An arginine on an exposed strand of the target, 2-aminomuconate deaminase from an Acidimicrobiaceae bacterium, offers a binder both a backbone to pair with and a positive charge to match.

Target: MSGTSARRFDDTVEGADVGDDGTVRLDPAVQSRAVLVNVERVLADHGLDRGDLVDATAFLVDIDHFDAWNEAWAEFFTGREAPARTTVAVRALPHPHLLVEVKATALMRNGG

Starting minibinder, 74 residues: MRRPSEMGPEEAEAVAMEDIAGAIRAARAAGYRVRERDALVWTSKDGRVWVRLELEDGGEVEVDAESLEVRRVR

Predicted complex (target, then binder):
């Protein structure tokens, strides 16, 4: 998979609140949970689930968000061994309200 | 300049993977048993690039990506 984020189809971002005056509040915990939900949705489109993931790379715009990201990751894989993970702090992501993006690799099944 | 925090995701991933490989070698040379299941790369406020690696015993080390100095942090 290429990068996945908390962005919705209408280009809004789950975990980003835009006030009437244009002020923006960004929630890394909400975004981290949302990005993993979106990863699972993409997996489901291919008949897969989170258990088929073999590795993931997360890109954060701010290292101070790592604890929120880590908590969402641990919650997502509760009760199973999580895939290999790399986390990298970066300058920016494609959408200005995004705090986290995930690139994930899954094991594909070709049938019997 | 090789600071993933100053790049977009594609460039940052390539540089980070190189820094992680070097950090793993340095940590192992210092006697640590690295579990290659989790790594974090970031730039501290003083401009140094760090790699944090998980150990087999559940602990963590941090490696300065340029100097390769290793310190146990957990």
């Amino acid at each position: 998979m290429s990068g996945t984020s908390a962005r919705r189809f209408d280009d809004t971002v789950e975990g980003a609140d835009v006030g009437d005056d244009g002020t923006v509040r960004l929630d890394p915990a909400v975004q981290s949970r949302a990005v993993l939900v979106n990863v699972e949705r993409v997996l489901a489109d291919h008949g897969l689930d989170r258990g088929d993931l073999v590795d993931a790379t997360a890109f954060l715009v701010d290292i101070d968000h790592f604890d929120a990201w880590n908590e969402a990751w641990a919650e997502f894989f509760t009760g199973r061994e999580a895939p290999a993970r790399t986390t990298v702090a970066v300058r920016a992501l494609p959408h200005p309200h995004l705090l986290v993006e995930v690139k994930a690799t899954a094991l594909m099944r070709n049938g019997g | 300049m090789r600071r993933p925090s100053e790049m977009g995701p594609e460039e940052a991933e390539a540089v980070a993977m190189e820094d992680i490989a070097g950090a793993i070698r340095a940590a192992r040379a210092a006697g640590y048993r690295v579990r290659e299941r989790d790594a974090l790369v970031w730039t501290s406020k003083d401009g140094r690039v760090w790699v944090r690696l998980e150990l087999e015993d559940g602990g963590e080390v941090e490696v300065d990506a340029e100097s390769l100095e290793v310190r146990r942090v957990r």

That arginine is target R85. Binder residues R37 to V41 run alongside it, hydrogen-bonding to the backbone of target R85, T87 and A89, while the binder's first helix lies over target F59, T86 and V88. Each step makes substitutions in the parent, the best design so far, and only a better-ranking design replaces it. All structures and outcomes here are model predictions, untested by experiment.

## Step 1: D38N

What happens when D38N removes a charge from the binder's first strand?

Result: The design ranks worse. The salt bridge from D38 to target R85 becomes a hydrogen bond, and binder R37 gains contact with target P83. A neutral amide is probably a poorer partner for the arginine.

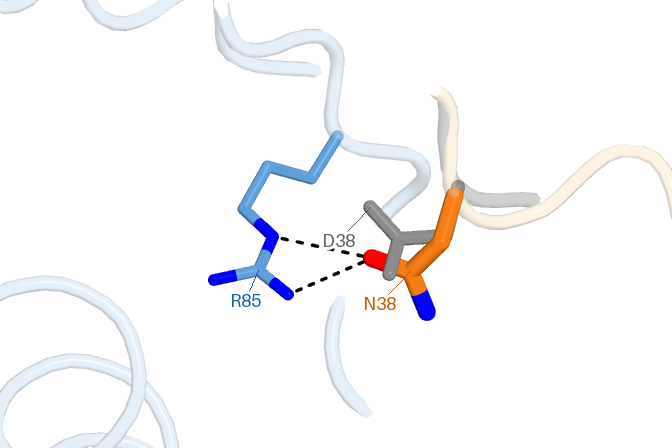
D38N beside target R85, with the old side chain gray, the new one orange and the target's residues blue. Only one of the repeated predictions is pictured each time, with dashes for its possible hydrogen bonds; the text counts only contacts that most of the models share.

## Step 2: A39Q

How does a longer, polar side chain, A39Q, fare on the same strand?

Result: It is predicted to be neutral and is not kept. Q39 preserves the backbone pairing with target R85 and T87 and adds a hydrogen bond to T86, which may only repay the cost of shedding water.

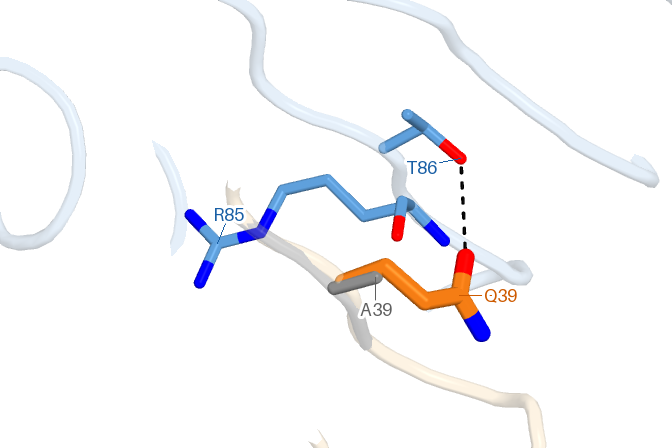
A39Q with target R85 and T86.

## Step 3: P4F and R35F

What do two loop phenylalanines, P4F and R35F, bring?

Result: A large predicted loss. Binder position 4 still rests against target V88, but position 35 gives up its salt bridge to target E81. The missing charge or the loss of proline's rigidity could be responsible.

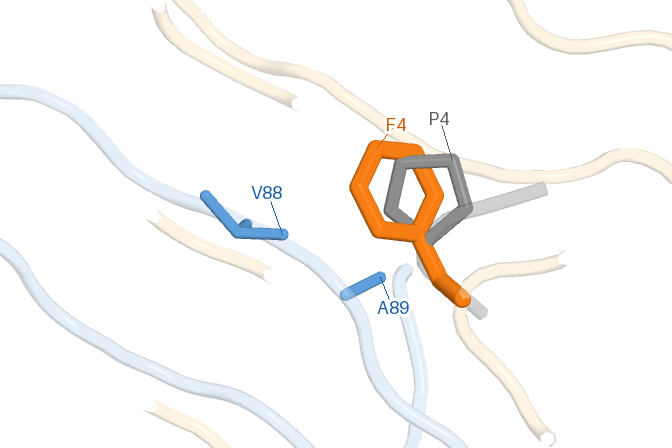
P4F near target V88 and A89.

## Step 4: I20L and R35Q

What if I20L in the first helix accompanies R35Q in the loop?

Result: The pair is predicted to be harmful. Leucine, like isoleucine, only grazes target T86, while glutamine drops the salt bridge to target E81. This again suggests that the bridge matters, though neither step isolates it.

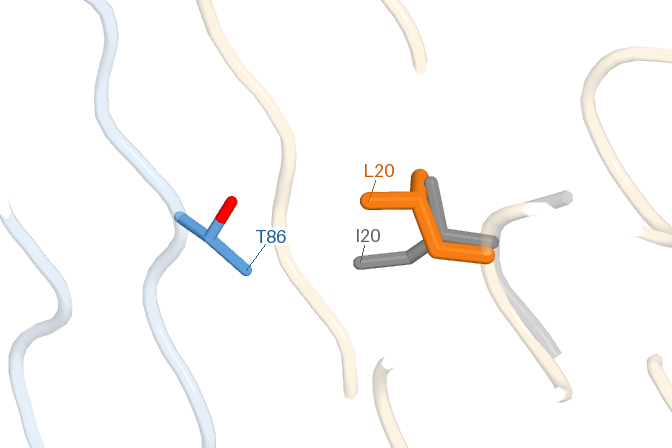
I20L next to target T86.

## Step 5: S5A and R52I

How does the binder respond to S5A in its opening loop and R52I in its second strand?

Result: It ranks worse. Position 5 loses its backbone hydrogen bond with target R91, and position 52 its faint contact with target F66. Alanine has the same backbone groups as serine, so the loop has presumably shifted.

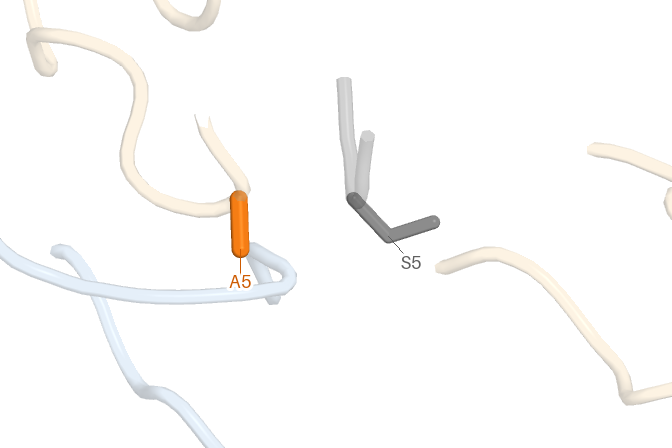
S5A, with the old binder laid onto the new pose and no target residue close enough to draw.

## Step 6: L40W and R52L

What follows from the strand substitutions L40W and R52L?

Result: They are predicted to impair binding severely. In the parent, L40 nestles among target I63, F66 and T87, and R52 brushes F66; the variant cannot be placed reliably on the target. Tryptophan may be too bulky here, although R52L could contribute.

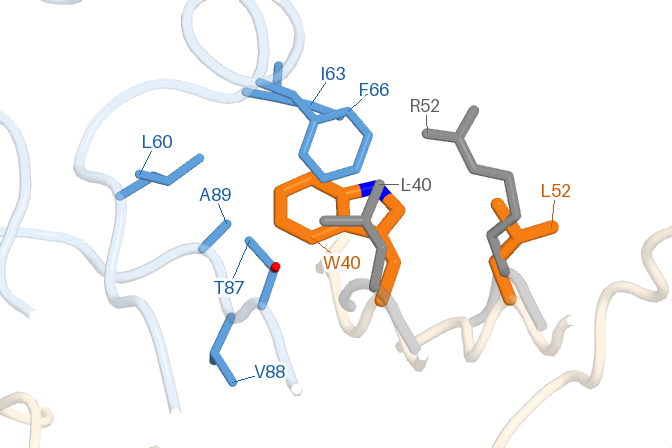
L40W and R52L, with target residues including I63, F66 and T87.

## Step 7: A12L and I20Q

What is the effect of A12L and I20Q, both in the first helix?

Result: The design ranks far worse. A12 lightly touches target V88 and V90, whereas leucine holds no lasting contact. Q20 turns a marginal contact with target T86 into a hydrogen bond. The helix may sit differently, but the contacts do not explain so large a loss.

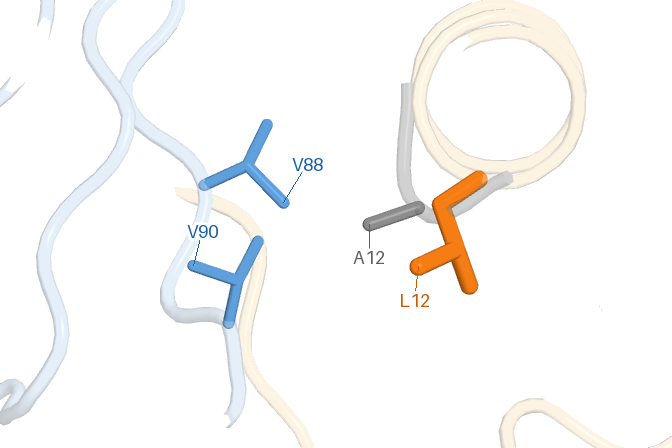
A12L with target V88 and V90.

## Step 8: P4L and L40D

How do P4L in the opening loop and L40D in the first strand fare together?

Result: They are predicted to be strongly deleterious. The parent sets P4 against target V88 and L40 against target I63, F66 and T87, but the variant has no dependable modelled arrangement. Placing a charge on that largely nonpolar patch is a plausible cause, not separable here from P4L.

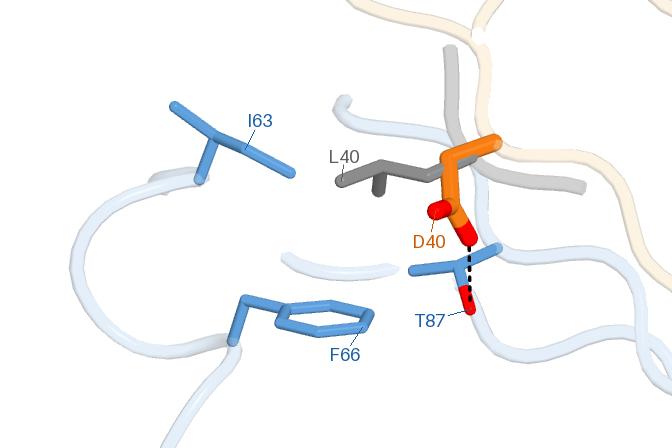
L40D with target I63, F66 and T87.

## Step 9: G8F

What happens when G8F gives the opening loop an aromatic ring?

Result: It is predicted to improve binding, and this design becomes the parent. Glycine hardly reaches target A92, while phenylalanine lies against it, probably burying more nonpolar surface.

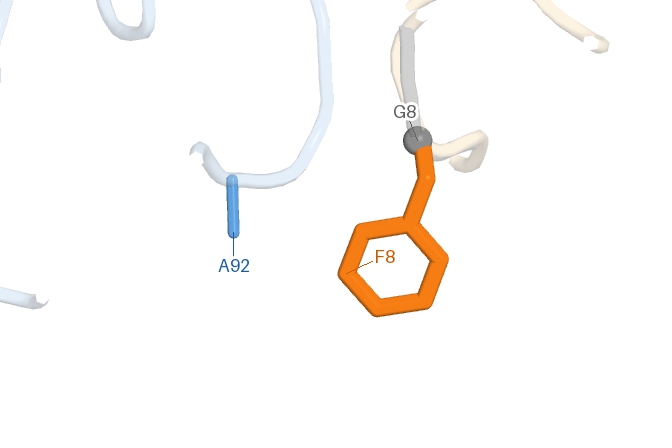
G8F beside target A92.

## Step 10: A16W and M17F

What happens when A16W and M17F give the first helix aromatic rings?

Result: The predicted loss is large. In the parent, A16 sits on target V88 and M17 on target T86; afterwards the binder's placement is uncertain. The rings may hold the helix away from the target strand, with either or both to blame.

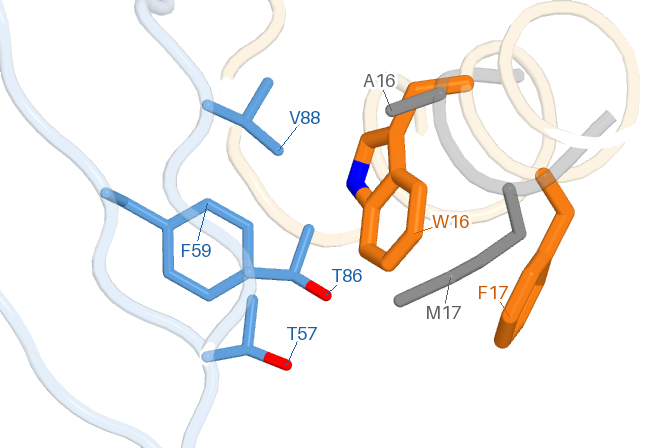
A16W and M17F with target T57, F59, T86 and V88.

## Step 11: E6S and F8I

How does the opening loop take E6S and F8I?

Result: The combination ranks worse. Position 6 loses a glancing contact with target R91, and position 8 no longer rests on target A92. Isoleucine may lack the ring's reach, consistent with step 9, though E6S may share the cost.

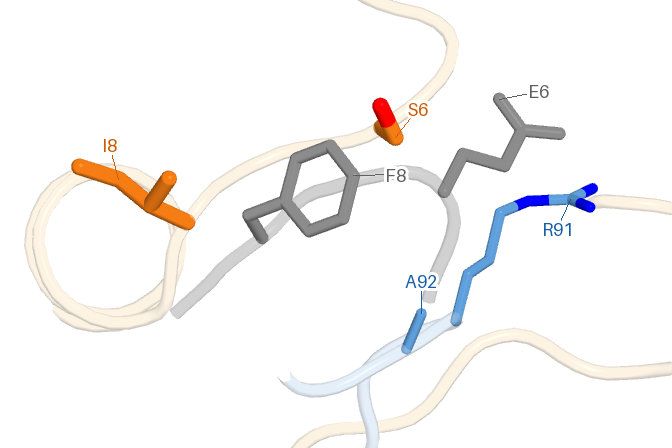
F8I and E6S with target R91 and A92.

## Step 12: D38F

What comes of trading charge for a ring on the first strand with D38F?

Result: The trade is predicted to be harmful. F38 leans on target F66 and R85, but the salt bridge to R85 is gone. Binder R37 also loses its hydrogen bond to target A82, and binder E13 its contact with target T57. Together with D38N, this suggests that position 38 needs its negative charge.

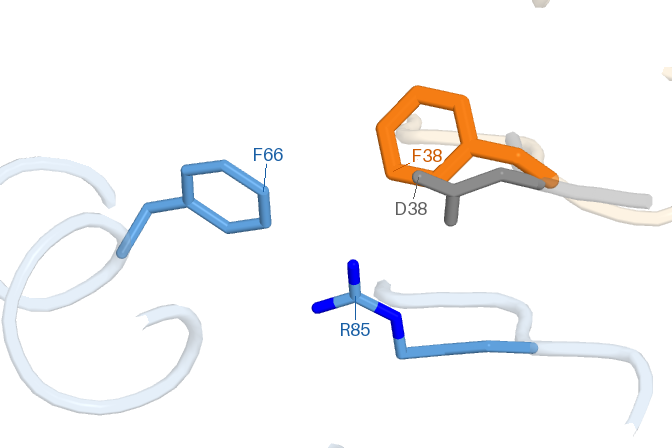
D38F with target F66 and R85.

## Step 13: P9E and W42F

What about P9E in the first helix with W42F in the first strand?

Result: A predicted loss. Position 9 stays against target F59 and position 42 against target I63, but E9 now lies near the negative charge of target E101. Binder S5 gains contact with target A89, while binder E13 loses target T57. Repulsion is a likely contributor, and the smaller ring may be another.

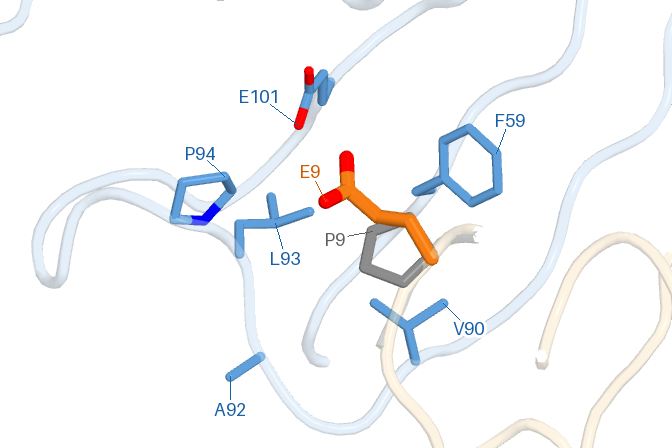
P9E amid target residues including F59, L93 and E101.

## Step 14: M17R and A39Q

How does A39Q fare when joined by M17R in the first helix?

Result: The pair is predicted to be beneficial, and both enter the parent. Position 17 exchanges packing against target T86 for a hydrogen bond to target T57, while Q39 keeps its backbone pairing and bonds to T86. Since A39Q alone is neutral in an earlier parent, the gain may come from M17R or from the two polar side chains jointly suiting these threonines. Binder E13 loses contact with T57.

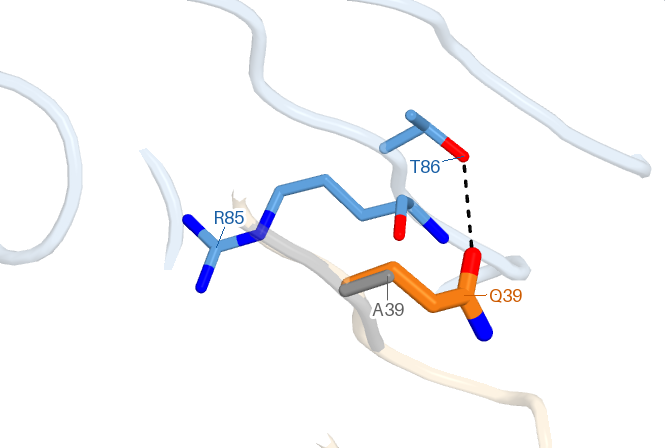
A39Q beside target R85 and T86.

## Step 15: D19Y and E69Y

What do D19Y in the first helix and E69Y in the fourth strand change?

Result: The design ranks better and becomes the parent. Neither position steadily touches the target before or after, so the contacts leave this gain unexplained.

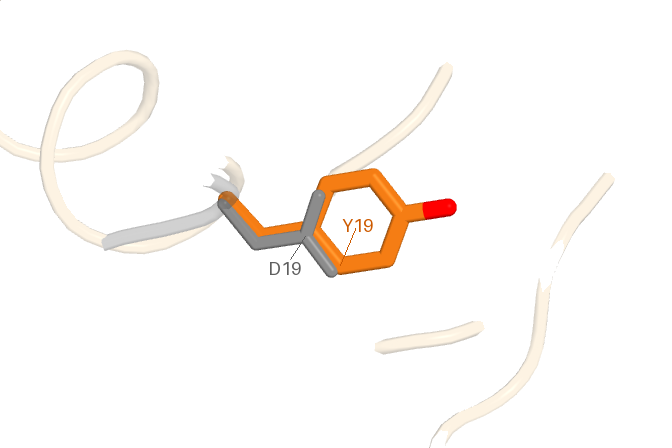
D19Y, with no target residue near enough to draw.

## Step 16: L40D

What does L40D do alone in this parent?

Result: It is predicted to impair binding. Aspartate still touches target F66 and T87 and hydrogen-bonds to T87, but it loses I63, and binder D38 loses its salt bridge to target R85. The patch appears to prefer leucine's nonpolar bulk to an added hydrogen bond.

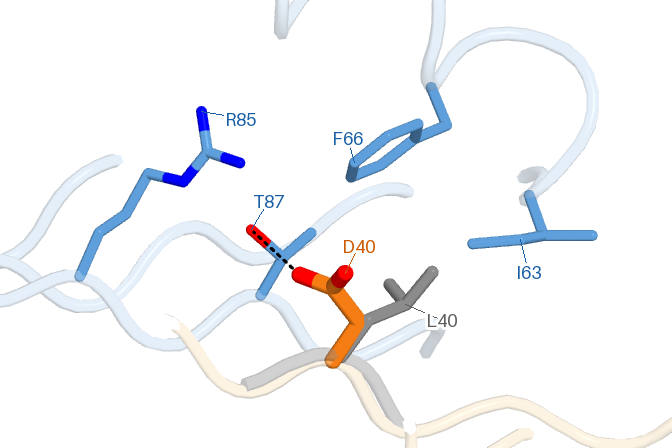
L40D with target I63, F66, R85 and T87.

## Step 17: E13D

What if E13D shortens an acidic side chain in the first helix?

Result: The substitution is predicted to be harmless, and the parent stays. Aspartate gives up target T57 but retains contact with F59 and the salt bridge to K103, suggesting that side-chain length has some latitude here.

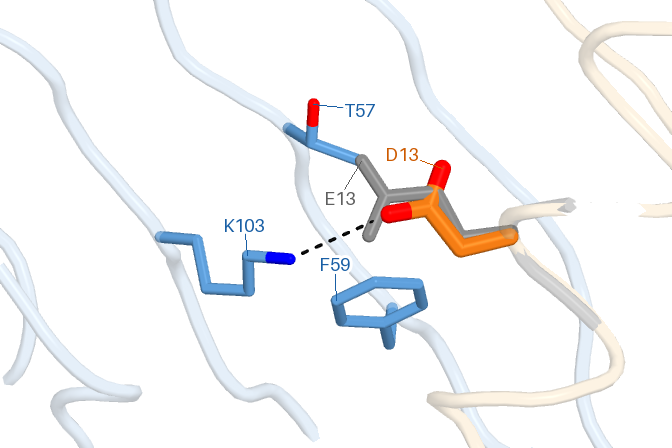
E13D with target T57, F59 and K103.

## Step 18: R17H

How does the same helix respond to R17H?

Result: The design ranks about the same, so R17 remains. Histidine lacks the hydrogen bond to target T57 and only skims target T86. That bond therefore seems dispensable, and is unlikely to explain step 14 by itself.

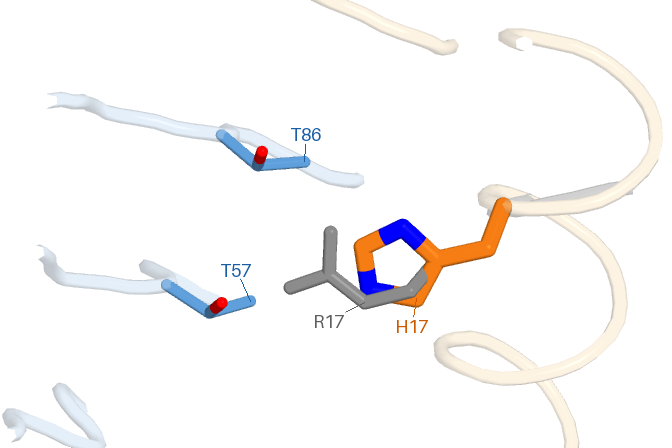
R17H with target T57 and T86.

## What the predictions favor

The best design carries G8F, M17R, D19Y, A39Q and E69Y. It ranks far better than the start, and its interface is modelled with confidence.

Final sequence: MRRPSEMFPEEAEAVAREYIAGAIRAARAAGYRVRERDQLVWTSKDGRVWVRLELEDGGEVEVDAESLYVRRVR

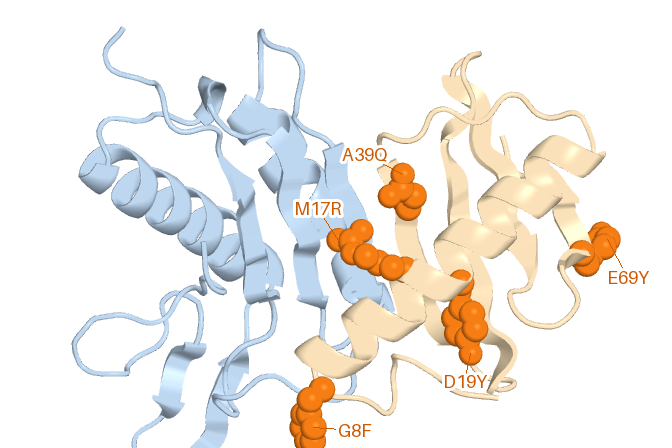
The final complex, with the target pale blue, the binder pale orange and side chains that differ from the start as orange spheres.

The predictions favor a binder whose backbone pairs with target R85, T87 and A89 through positions 37, 39 and 41, and with target R91 through its opening loop. Matching charges surround this pairing: an acid at binder position 38 for target R85, either acid at 13 for target K103, and probably arginines at 35 and 37 for target E81.

Among nonpolar contacts, they favor leucine at binder position 40 for target I63, F66 and T87, and phenylalanine at 8 for target A92. Binder P9 and W42 cover target F59 and I63, respectively. Near target T57 and T86, glutamine at binder position 39 fares similarly with arginine or histidine at 17.

The predictions disfavor neutralizing binder position 38 or putting an acid at 40. Paired substitutions also suggest, less firmly, avoiding bulky residues at 12 and 16, tryptophan at 40 and a negative charge near target E101.